Threonylcarbamoyl-AMP synthase, here from Gammaproteobacteria, is an enzyme that makes the precursor of a conserved transfer RNA modification. The site addressed on it combined hydrophobic side chains on β-strands with neighbouring loops and the C-terminal stretch of the chain. The binder was a nanobody, numbered sequentially along its chain rather than by an antibody scheme.

Target sequence: MSSNLLSASDRARIIALYQSNGVFAYPTEAVWGLGCNPFNRTAVERILALKKRPEDKGLIVVAADLSQLEAHLELTPEIIARITTPQSRSTTWLVPCPESMPSWVRGTHTQLAVRFSNHPLVKLLCESVAGPIISTSANPAGLSEALSEAETRAYFGDGVDCYVRGSLGDDPRPSQIIDSQSGAILRS

Starting nanobody: QVQLQESGGGLVQPGGSLRLSCAASGLTGDIYSMSWYRQAPGKERELVATTIIGIPTPQYADSVKGRFTISRDNAKNTVSLQMNSLKPEDTAVYYCNLKALDDIYLKEYWGQGTQVTVSS

Predicted complex (target, then binder):
Amino acid sequence: MSSNLLSASDRARIIALYQSNGVFAYPTEAVWGLGCNPFNRTAVERILALKKRPEDKGLIVVAADLSQLEAHLELTPEIIARITTPQSRSTTWLVPCPESMPSWVRGTHTQLAVRFSNHPLVKLLCESVAGPIISTSANPAGLSEALSEAETRAYFGDGVDCYVRGSLGDDPRPSQIIDSQSGAILRS
Amino acid sequence: QVQLQESGGGLVQPGGSLRLSCAASGLTGDIYSMSWYRQAPGKERELVATTIIGIPTPQYADSVKGRFTISRDNAKNTVSLQMNSLKPEDTAVYYCNLKALDDIYLKEYWGQGTQVTVSS
């Protein structure tokens, strides 16, 4: 995998932040996002506060592949076949999850919103931290999503510990959303 | 806030027909599914019929197949249940159920119910 998307120093910084209460901003497929270790309550609560977002709404979790999340999902062979099938565009799957999935991630829902990212930098971030990452648009509630590092910094300043250098993906559309149990497209 | 309003219930003789309607208001996202459930006295609520976005064939409970037809008017966010050849065992409170995208997740909503009574 190409390591020139992420310098050695930036990789080490992101790993350290993930292992602590750190919050970082990074470019995704369509918009800039905020990320952290989804299983770190303090880090996730920092993101929710920055966004002025209620916990009950839930967040998206991004991963390099299913192996990073499968222990946290309620999977059937049909669901596995569906969510591992390549999609022509960025896709967020709603996948059943156990009650043990933290409420600061899933909100009040019995499903988890997961994305298996094909964006090279996002995939590299997940691989570097060896785990899934919170992915939510980099804007406070009621304001437009950030489309650049500069816009992200204007929103959050020192409230974010690291702004990862990089570019958005080629498709500006937000991810489609698909229900993993039925295969129905909820947002295209 | 999302609200569901059922209508069309009533008293009908066996073999008769009724058409239930359910209108949704206050939606902020696209509808994933619209369904009818029913609950007879002393029984658990059961699925009667459902439509799911992008799935062309509705699903029906075995007990109503061939007699009931669910239909959806996406422009009005309305689901209807045409109930033909009604039997006394169809007597129940019928509930409209809706699942819709709320931001990135599905949220479920229920109506207050409408009584259907099939009696001679």

Every structure and outcome described here was computed, and none rests on a measurement of affinity.

Round 1 made the change Y105F in the nanobody's third binding loop, CDR3. Tyr105 lay against the target's Gly58, Leu94, His109, Leu112 and Ala113, and hydrogen-bonded to the backbone of Leu59 and Ala113. The variant was expected to be a much weaker binder than the starting sequence, which remained the working design. It could not be placed reliably on the target. Phenylalanine lacks only the hydroxyl, so that group probably anchored the ring.

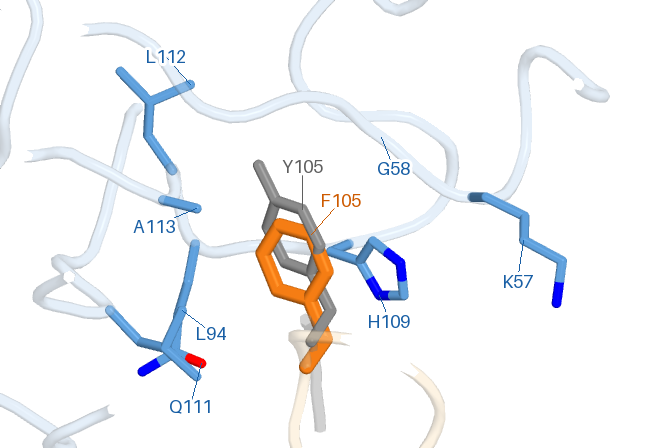
Y105F near the target's Gly58, Leu94, His109 and Ala113, with the old side chain gray, the new one orange and target residues blue. Here and below, any dashes link polar atoms that lie close in one sampled model; the text goes by what most predictions agree on, which may be fewer bonds.

In round 2, Y105K replaced the same packed, hydrogen-bonded tyrosine with lysine. This too came out far behind in the prediction and was dropped. No dependable binding mode emerged. A flexible, charged chain was presumably a poor substitute for a flat ring in partly hydrophobic surroundings.

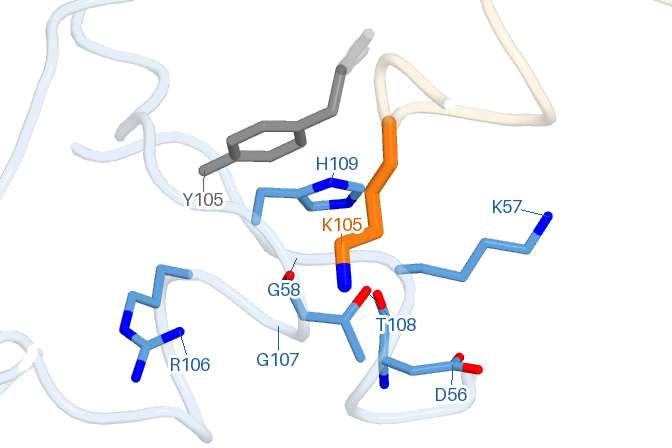
Y105K laid onto the earlier design's pose, near the target's Lys57, Gly58, Arg106 and His109.

Round 3 tried L101I in CDR3, where Leu101 rested on the target's Ile177 and Leu186. The change was predicted to be severely damaging and was not kept. The variant's position on the target was uncertain. Isoleucine matches leucine in size but branches closer to the backbone, which suggested that shape mattered here.

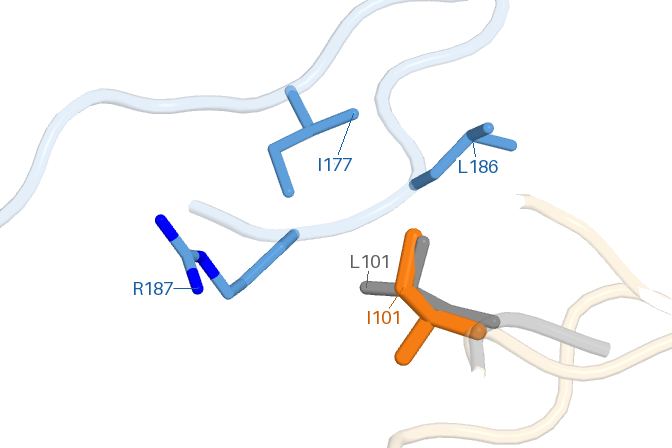
L101I beside the target's Ile177, Leu186 and Arg187.

Round 4 introduced I55V in CDR2, at a residue that only grazed the target's Ser182. It was predicted to be tolerated, with no real gain, so the working design stood. Valine made no consistent contact, and there had probably been little to lose.

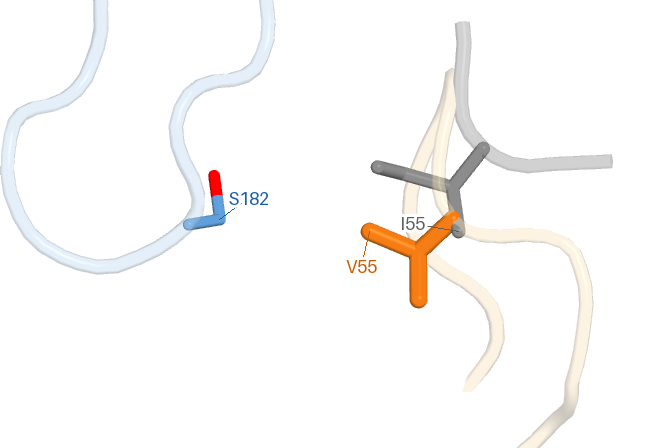
I55V beside the target's Ser182.

Round 5 combined D30E, I52F, Y105F and L106N. In the nanobody, Asp30 of CDR1 brushed the target's Leu186, and Ile52 of CDR2 brushed Ser182 and Ala184. In CDR3, Tyr105 held its backbone hydrogen bonds and Leu106 leaned on the target's Leu94 and Leu186. The combination came out far behind in the prediction and was discarded. It had no trustworthy placement. Y105F could have sufficed to explain this, although a polar asparagine between leucines may have added to the cost.

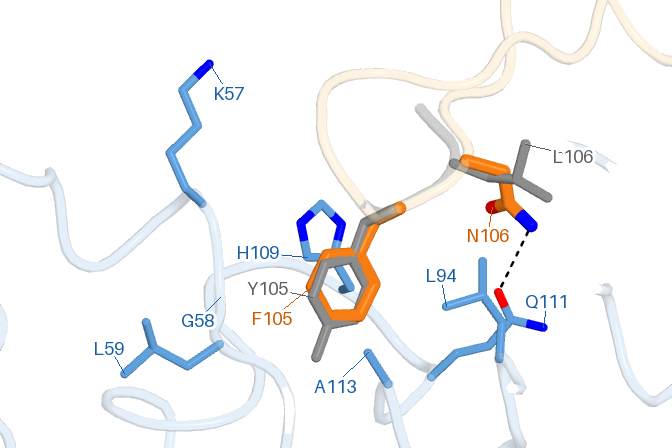
Y105F and L106N among the target's Leu59, Leu94, His109 and Ala113.

Round 6 brought together Y32F, I53L, L101I and Y105F. The nanobody's Tyr32, in CDR1, hydrogen-bonded to the target's Asp179 and Ser182 and lay against Asp179, Ala184 and Leu186. Its Ile53, in CDR2, skimmed Ala184 and Ile185, while Leu101 and Tyr105 sat as before. A weaker binder was expected, and the set was rejected. Both phenylalanines kept much of the packing but lost the hydrogen bonds, Leu53 stayed marginal, and Ile101 no longer reached the target's Ile177. The salt bridge from the nanobody's Asp103 to the target's Arg53 also disappeared. The contacts did not explain why the loss was milder than with L101I or Y105F alone.

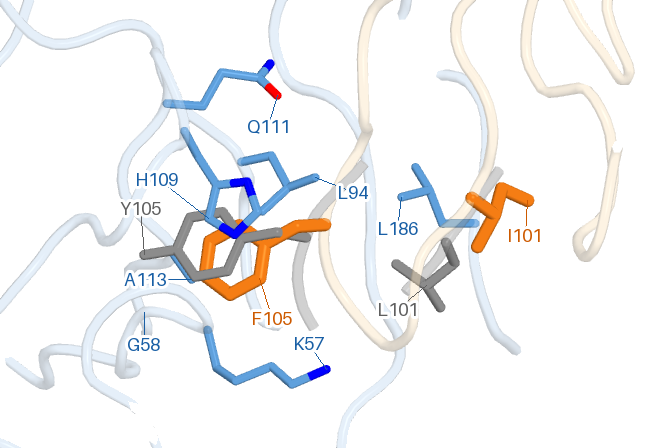
Y105F and L101I with the target's Gly58, Leu94, His109, Ala113 and Leu186.

Round 7 tested D30E alone, lengthening the acidic residue that brushed the target's Leu186. The change was predicted to be advantageous and entered the working design. Glu30 made the same faint contact, so the interface offered no clear reason for the gain.

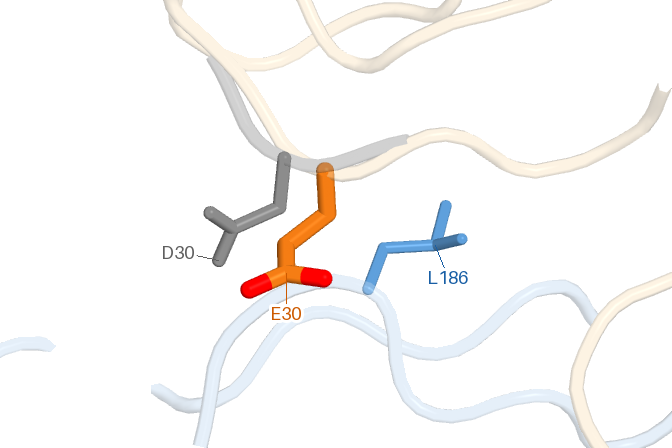
D30E near the target's Leu186.

Round 8 applied Y105F to this new background, where Tyr105 still bonded to the backbone of the target's Leu59 and Ala113. The variant was expected to bind far more weakly and was set aside. The ring kept most of its neighbours, but both hydrogen bonds vanished. The nanobody's Ile104 also left the target's Leu59, and its Leu106 lost contact with Leu94 and a backbone hydrogen bond to His109. The hydroxyl therefore seemed to position the surrounding loop as well.

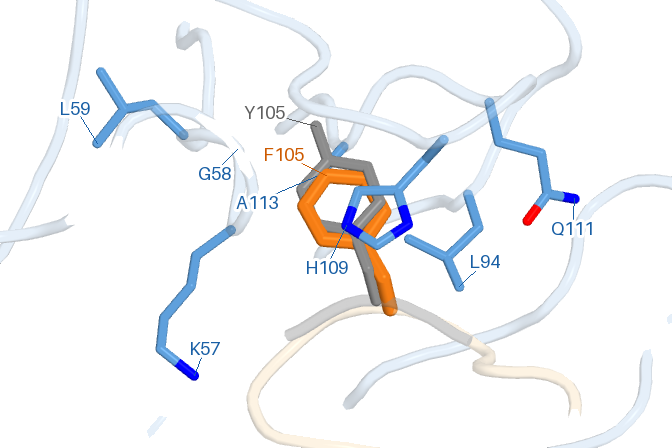
Y105F among the target's Gly58, Leu59, Leu94, His109 and Ala113.

Round 9 joined Y32G, I53R, I55V and L106I. The nanobody's Tyr32 was hydrogen-bonded to the target's Asp179 and packed against Ala184 and Leu186. Ile53 just reached the target's Ala184, Ile55 rested on Ser182, and Leu106 met Leu94, Leu186 and His109. The variant came out far ahead in the prediction and became the working design.

The nanobody's new Arg53 lay against the target's Ile185, formed a main-chain hydrogen bond with it and also bonded to Ser188. Ile106 packed against the target's Leu94, Asp179 and Leu186, while Gly32 and Val55 made only light contact. The nanobody's Ile52 settled onto Ala184 and its Leu101 onto Arg187. Removing the bulky tyrosine may have let CDR2 approach the target's C-terminal stretch, but this round could not apportion the credit.

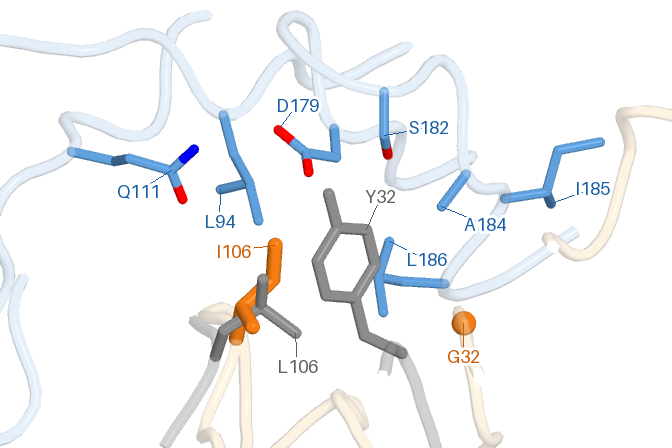
L106I and Y32G with the target's Leu94, Asp179, Ala184, Ile185 and Leu186.

In round 10, L101Y put an aromatic ring in place of the leucine that now touched the target's Ile177, Leu186 and Arg187. Heavy damage was predicted, and leucine stayed. The complex could not be modelled with confidence, perhaps because the ring was too large for the space.

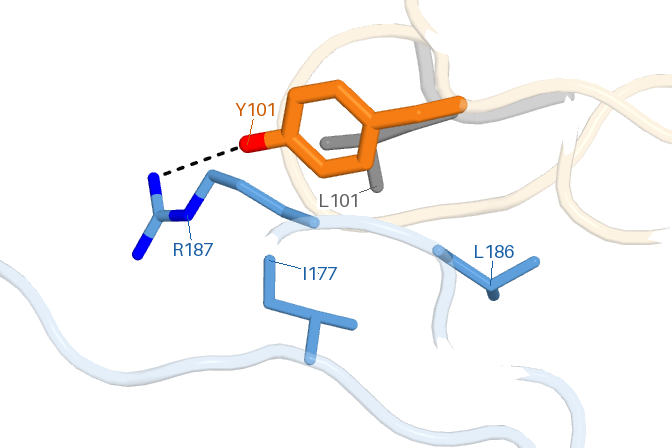
L101Y beside the target's Ile177, Leu186 and Arg187.

Round 11 made I106V, trimming the side chain that met the target's Leu94, Asp179 and Leu186. It came out about level in the prediction, and isoleucine was retained. Valine kept both leucine contacts but lost Asp179, and the nanobody's Ile104 slipped off the target's Ile177. Covering the leucines appeared to be this position's main job.

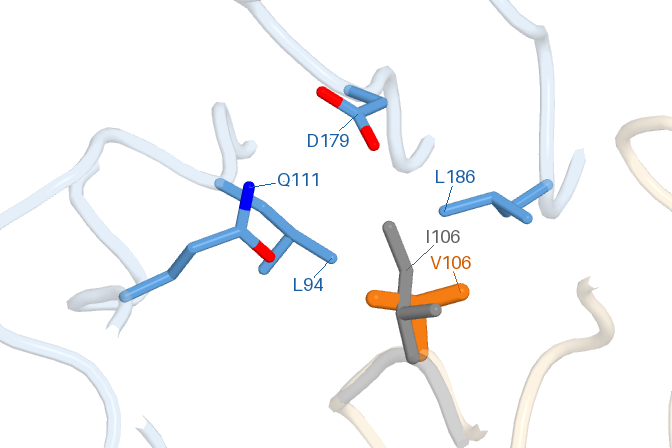
I106V among the target's Leu94, Asp179 and Leu186.

Round 12 tried L101F, again at the leucine facing the target's Ile177, Leu186 and Arg187. The result was expected to be a much weaker binder and was not adopted. As with tyrosine, no reliable arrangement was found, which implicated the ring itself rather than tyrosine's hydroxyl.

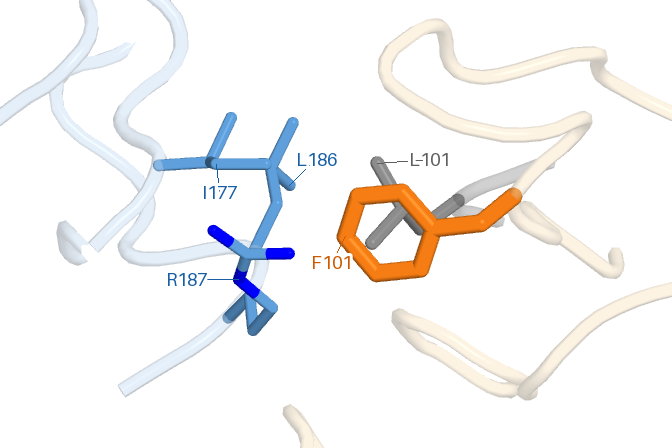
L101F beside the target's Ile177, Leu186 and Arg187.

Round 13 combined G32A, D103G, Y105M and I106H. The nanobody's Gly32 skimmed the target's Ala184, Ile185 and Leu186, and its Asp103, in CDR3, formed the salt bridge to the target's Arg53. Tyr105 supplied its ring and hydrogen bonds, and Ile106 covered the target's Leu94 and Leu186. Together the changes were predicted to be severely damaging, and none was kept. The binding mode became uncertain. Losing the tyrosine was a likely cause, though the other changes could not be judged separately.

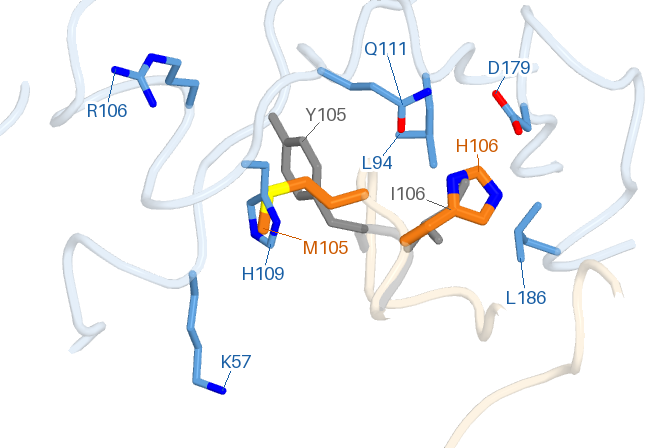
Y105M and I106H laid onto the earlier design's pose, near the target's Leu94, His109, Asp179 and Leu186.

Round 14 returned to L101I, now with Leu101 touching the target's Arg187 as well as Ile177 and Leu186. It fell far behind the working design in the prediction and was dropped. Once more the nanobody had no well-defined position, consistent with a need for leucine's particular shape.

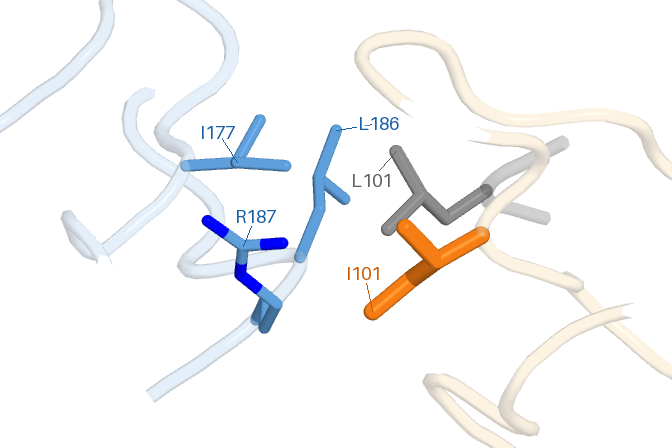
L101I near the target's Ile177, Leu186 and Arg187.

Round 15 made I52H in CDR2, where Ile52 rested on the target's Ala184. This variant was expected to be a stronger binder and became the working design. His52 lay against both Ser182 and Ala184 of the target. The nanobody's Val55 now packed against Gly183, and its Glu30 hydrogen-bonded to Ser188, including the backbone. A flat, polar ring plausibly suited this turn of small residues and helped seat the neighbouring loops.

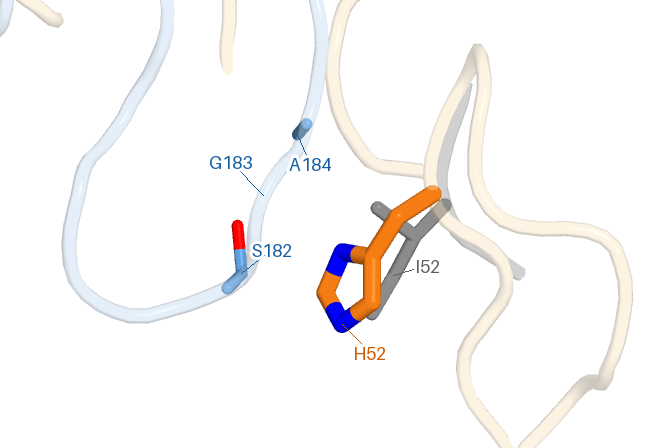
I52H beside the target's Ser182, Gly183 and Ala184.

In round 16, H52R exchanged that histidine, lying on the target's Ser182 and Ala184, for arginine. The prediction put it behind, so histidine remained. Arginine touched the same residues, leaving the loss unexplained by contacts, although its flexibility or charge may have counted against it.

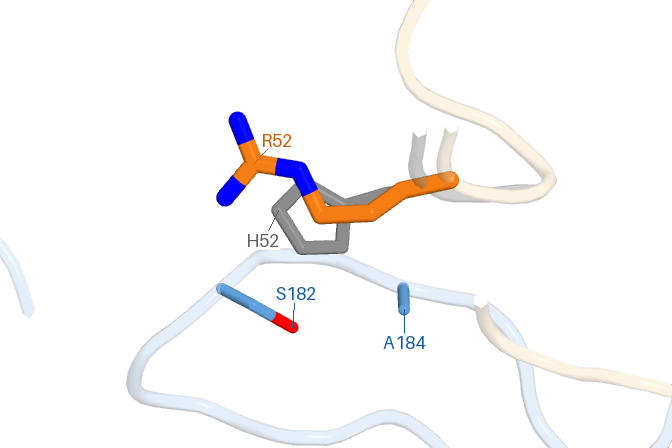
H52R beside the target's Ser182 and Ala184.

Round 17 tested L101I alongside His52, with Leu101 still on the target's Ile177, Leu186 and Arg187. The change was predicted to be damaging, though less so than in its earlier single tests, and was rejected. Ile101 kept Ile177 and Leu186 but lost Arg187. The nanobody's Tyr105 shifted too, giving up the target's Gly58 and its bond to Leu59 for packing and a backbone bond at Gln111. The altered branching thus seemed to disturb CDR3 more widely.

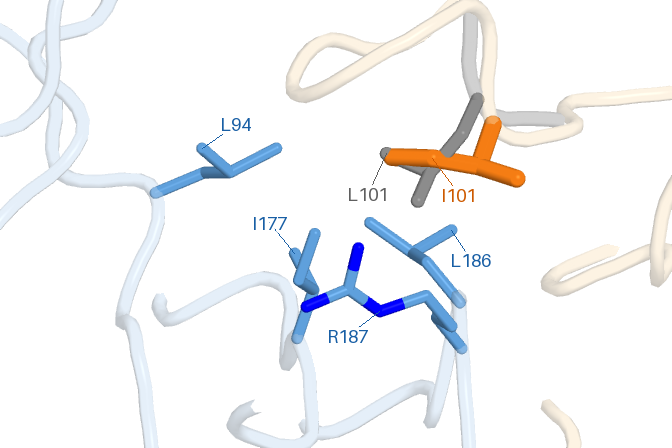
L101I with the target's Leu94, Ile177, Leu186 and Arg187.

Round 18 made the reversion R53I, at the nanobody arginine that packed against the target's Ile185 and shared a main-chain hydrogen bond with it. A far weaker binder was expected, and arginine was kept. Ile53 only skimmed the target's Ala184 and Ile185, and the main-chain bond was gone. So were the bonds from the nanobody's Glu30 to Ser188 and the packing of its Val55 on Gly183. Arginine probably held the backbone in register with the target, which suggested that it had contributed to the gain in round 9.

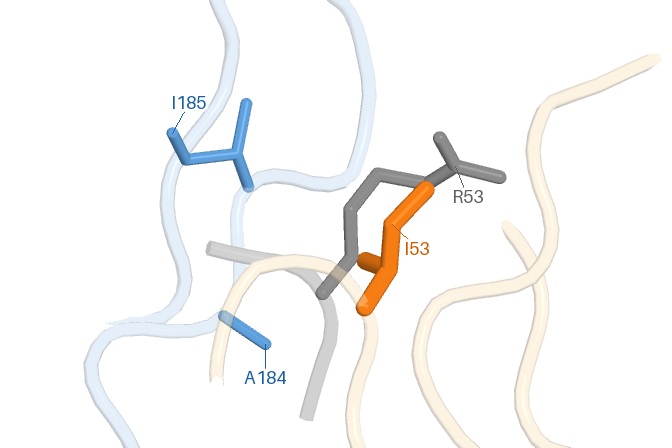
R53I beside the target's Ala184 and Ile185.

The best design overall was that of round 15, carrying D30E, Y32G, I52H, I53R, I55V and L106I. It came out far ahead of the start in the prediction, with a confidently modelled interface.

Final nanobody: QVQLQESGGGLVQPGGSLRLSCAASGLTGEIGSMSWYRQAPGKERELVATTHRGVPTPQYADSVKGRFTISRDNAKNTVSLQMNSLKPEDTAVYYCNLKALDDIYIKEYWGQGTQVTVSS

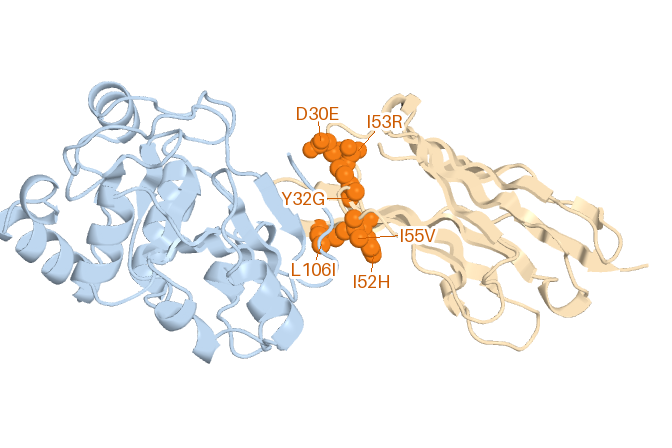
The final complex, with the target pale blue, the nanobody pale orange and side chains that differ from the start as orange spheres.

For this target, the predictions favored a binder anchored through CDR3. They called for tyrosine at position 105, with its ring packed and its hydroxyl available to the backbone of the target's Leu59 and Ala113. They preferred leucine at 101, against the target's Ile177, Leu186 and Arg187, and accepted isoleucine or valine at 106, over Leu94 and Leu186. The nanobody's Ile104, on the target's Leu59, Ile60 and Ile177, and its Asp103, paired with the target's Arg53, completed the anchor, though neither was tested alone.

Along the target's C-terminal stretch, the predictions favored a binder with arginine at 53 beside Ile185, histidine at 52 over Ser182 and Ala184, and glutamate at 30 within reach of Ser188. Glycine at 32 and valine at 55 belonged to the best design without proving their separate worth. The predictions argued against replacing Tyr105, putting isoleucine or an aromatic ring at 101, using arginine at 52, or returning to isoleucine at 53. Even the most conservative changes were predicted to be costly where a hydroxyl or a branch point appeared to set the fit.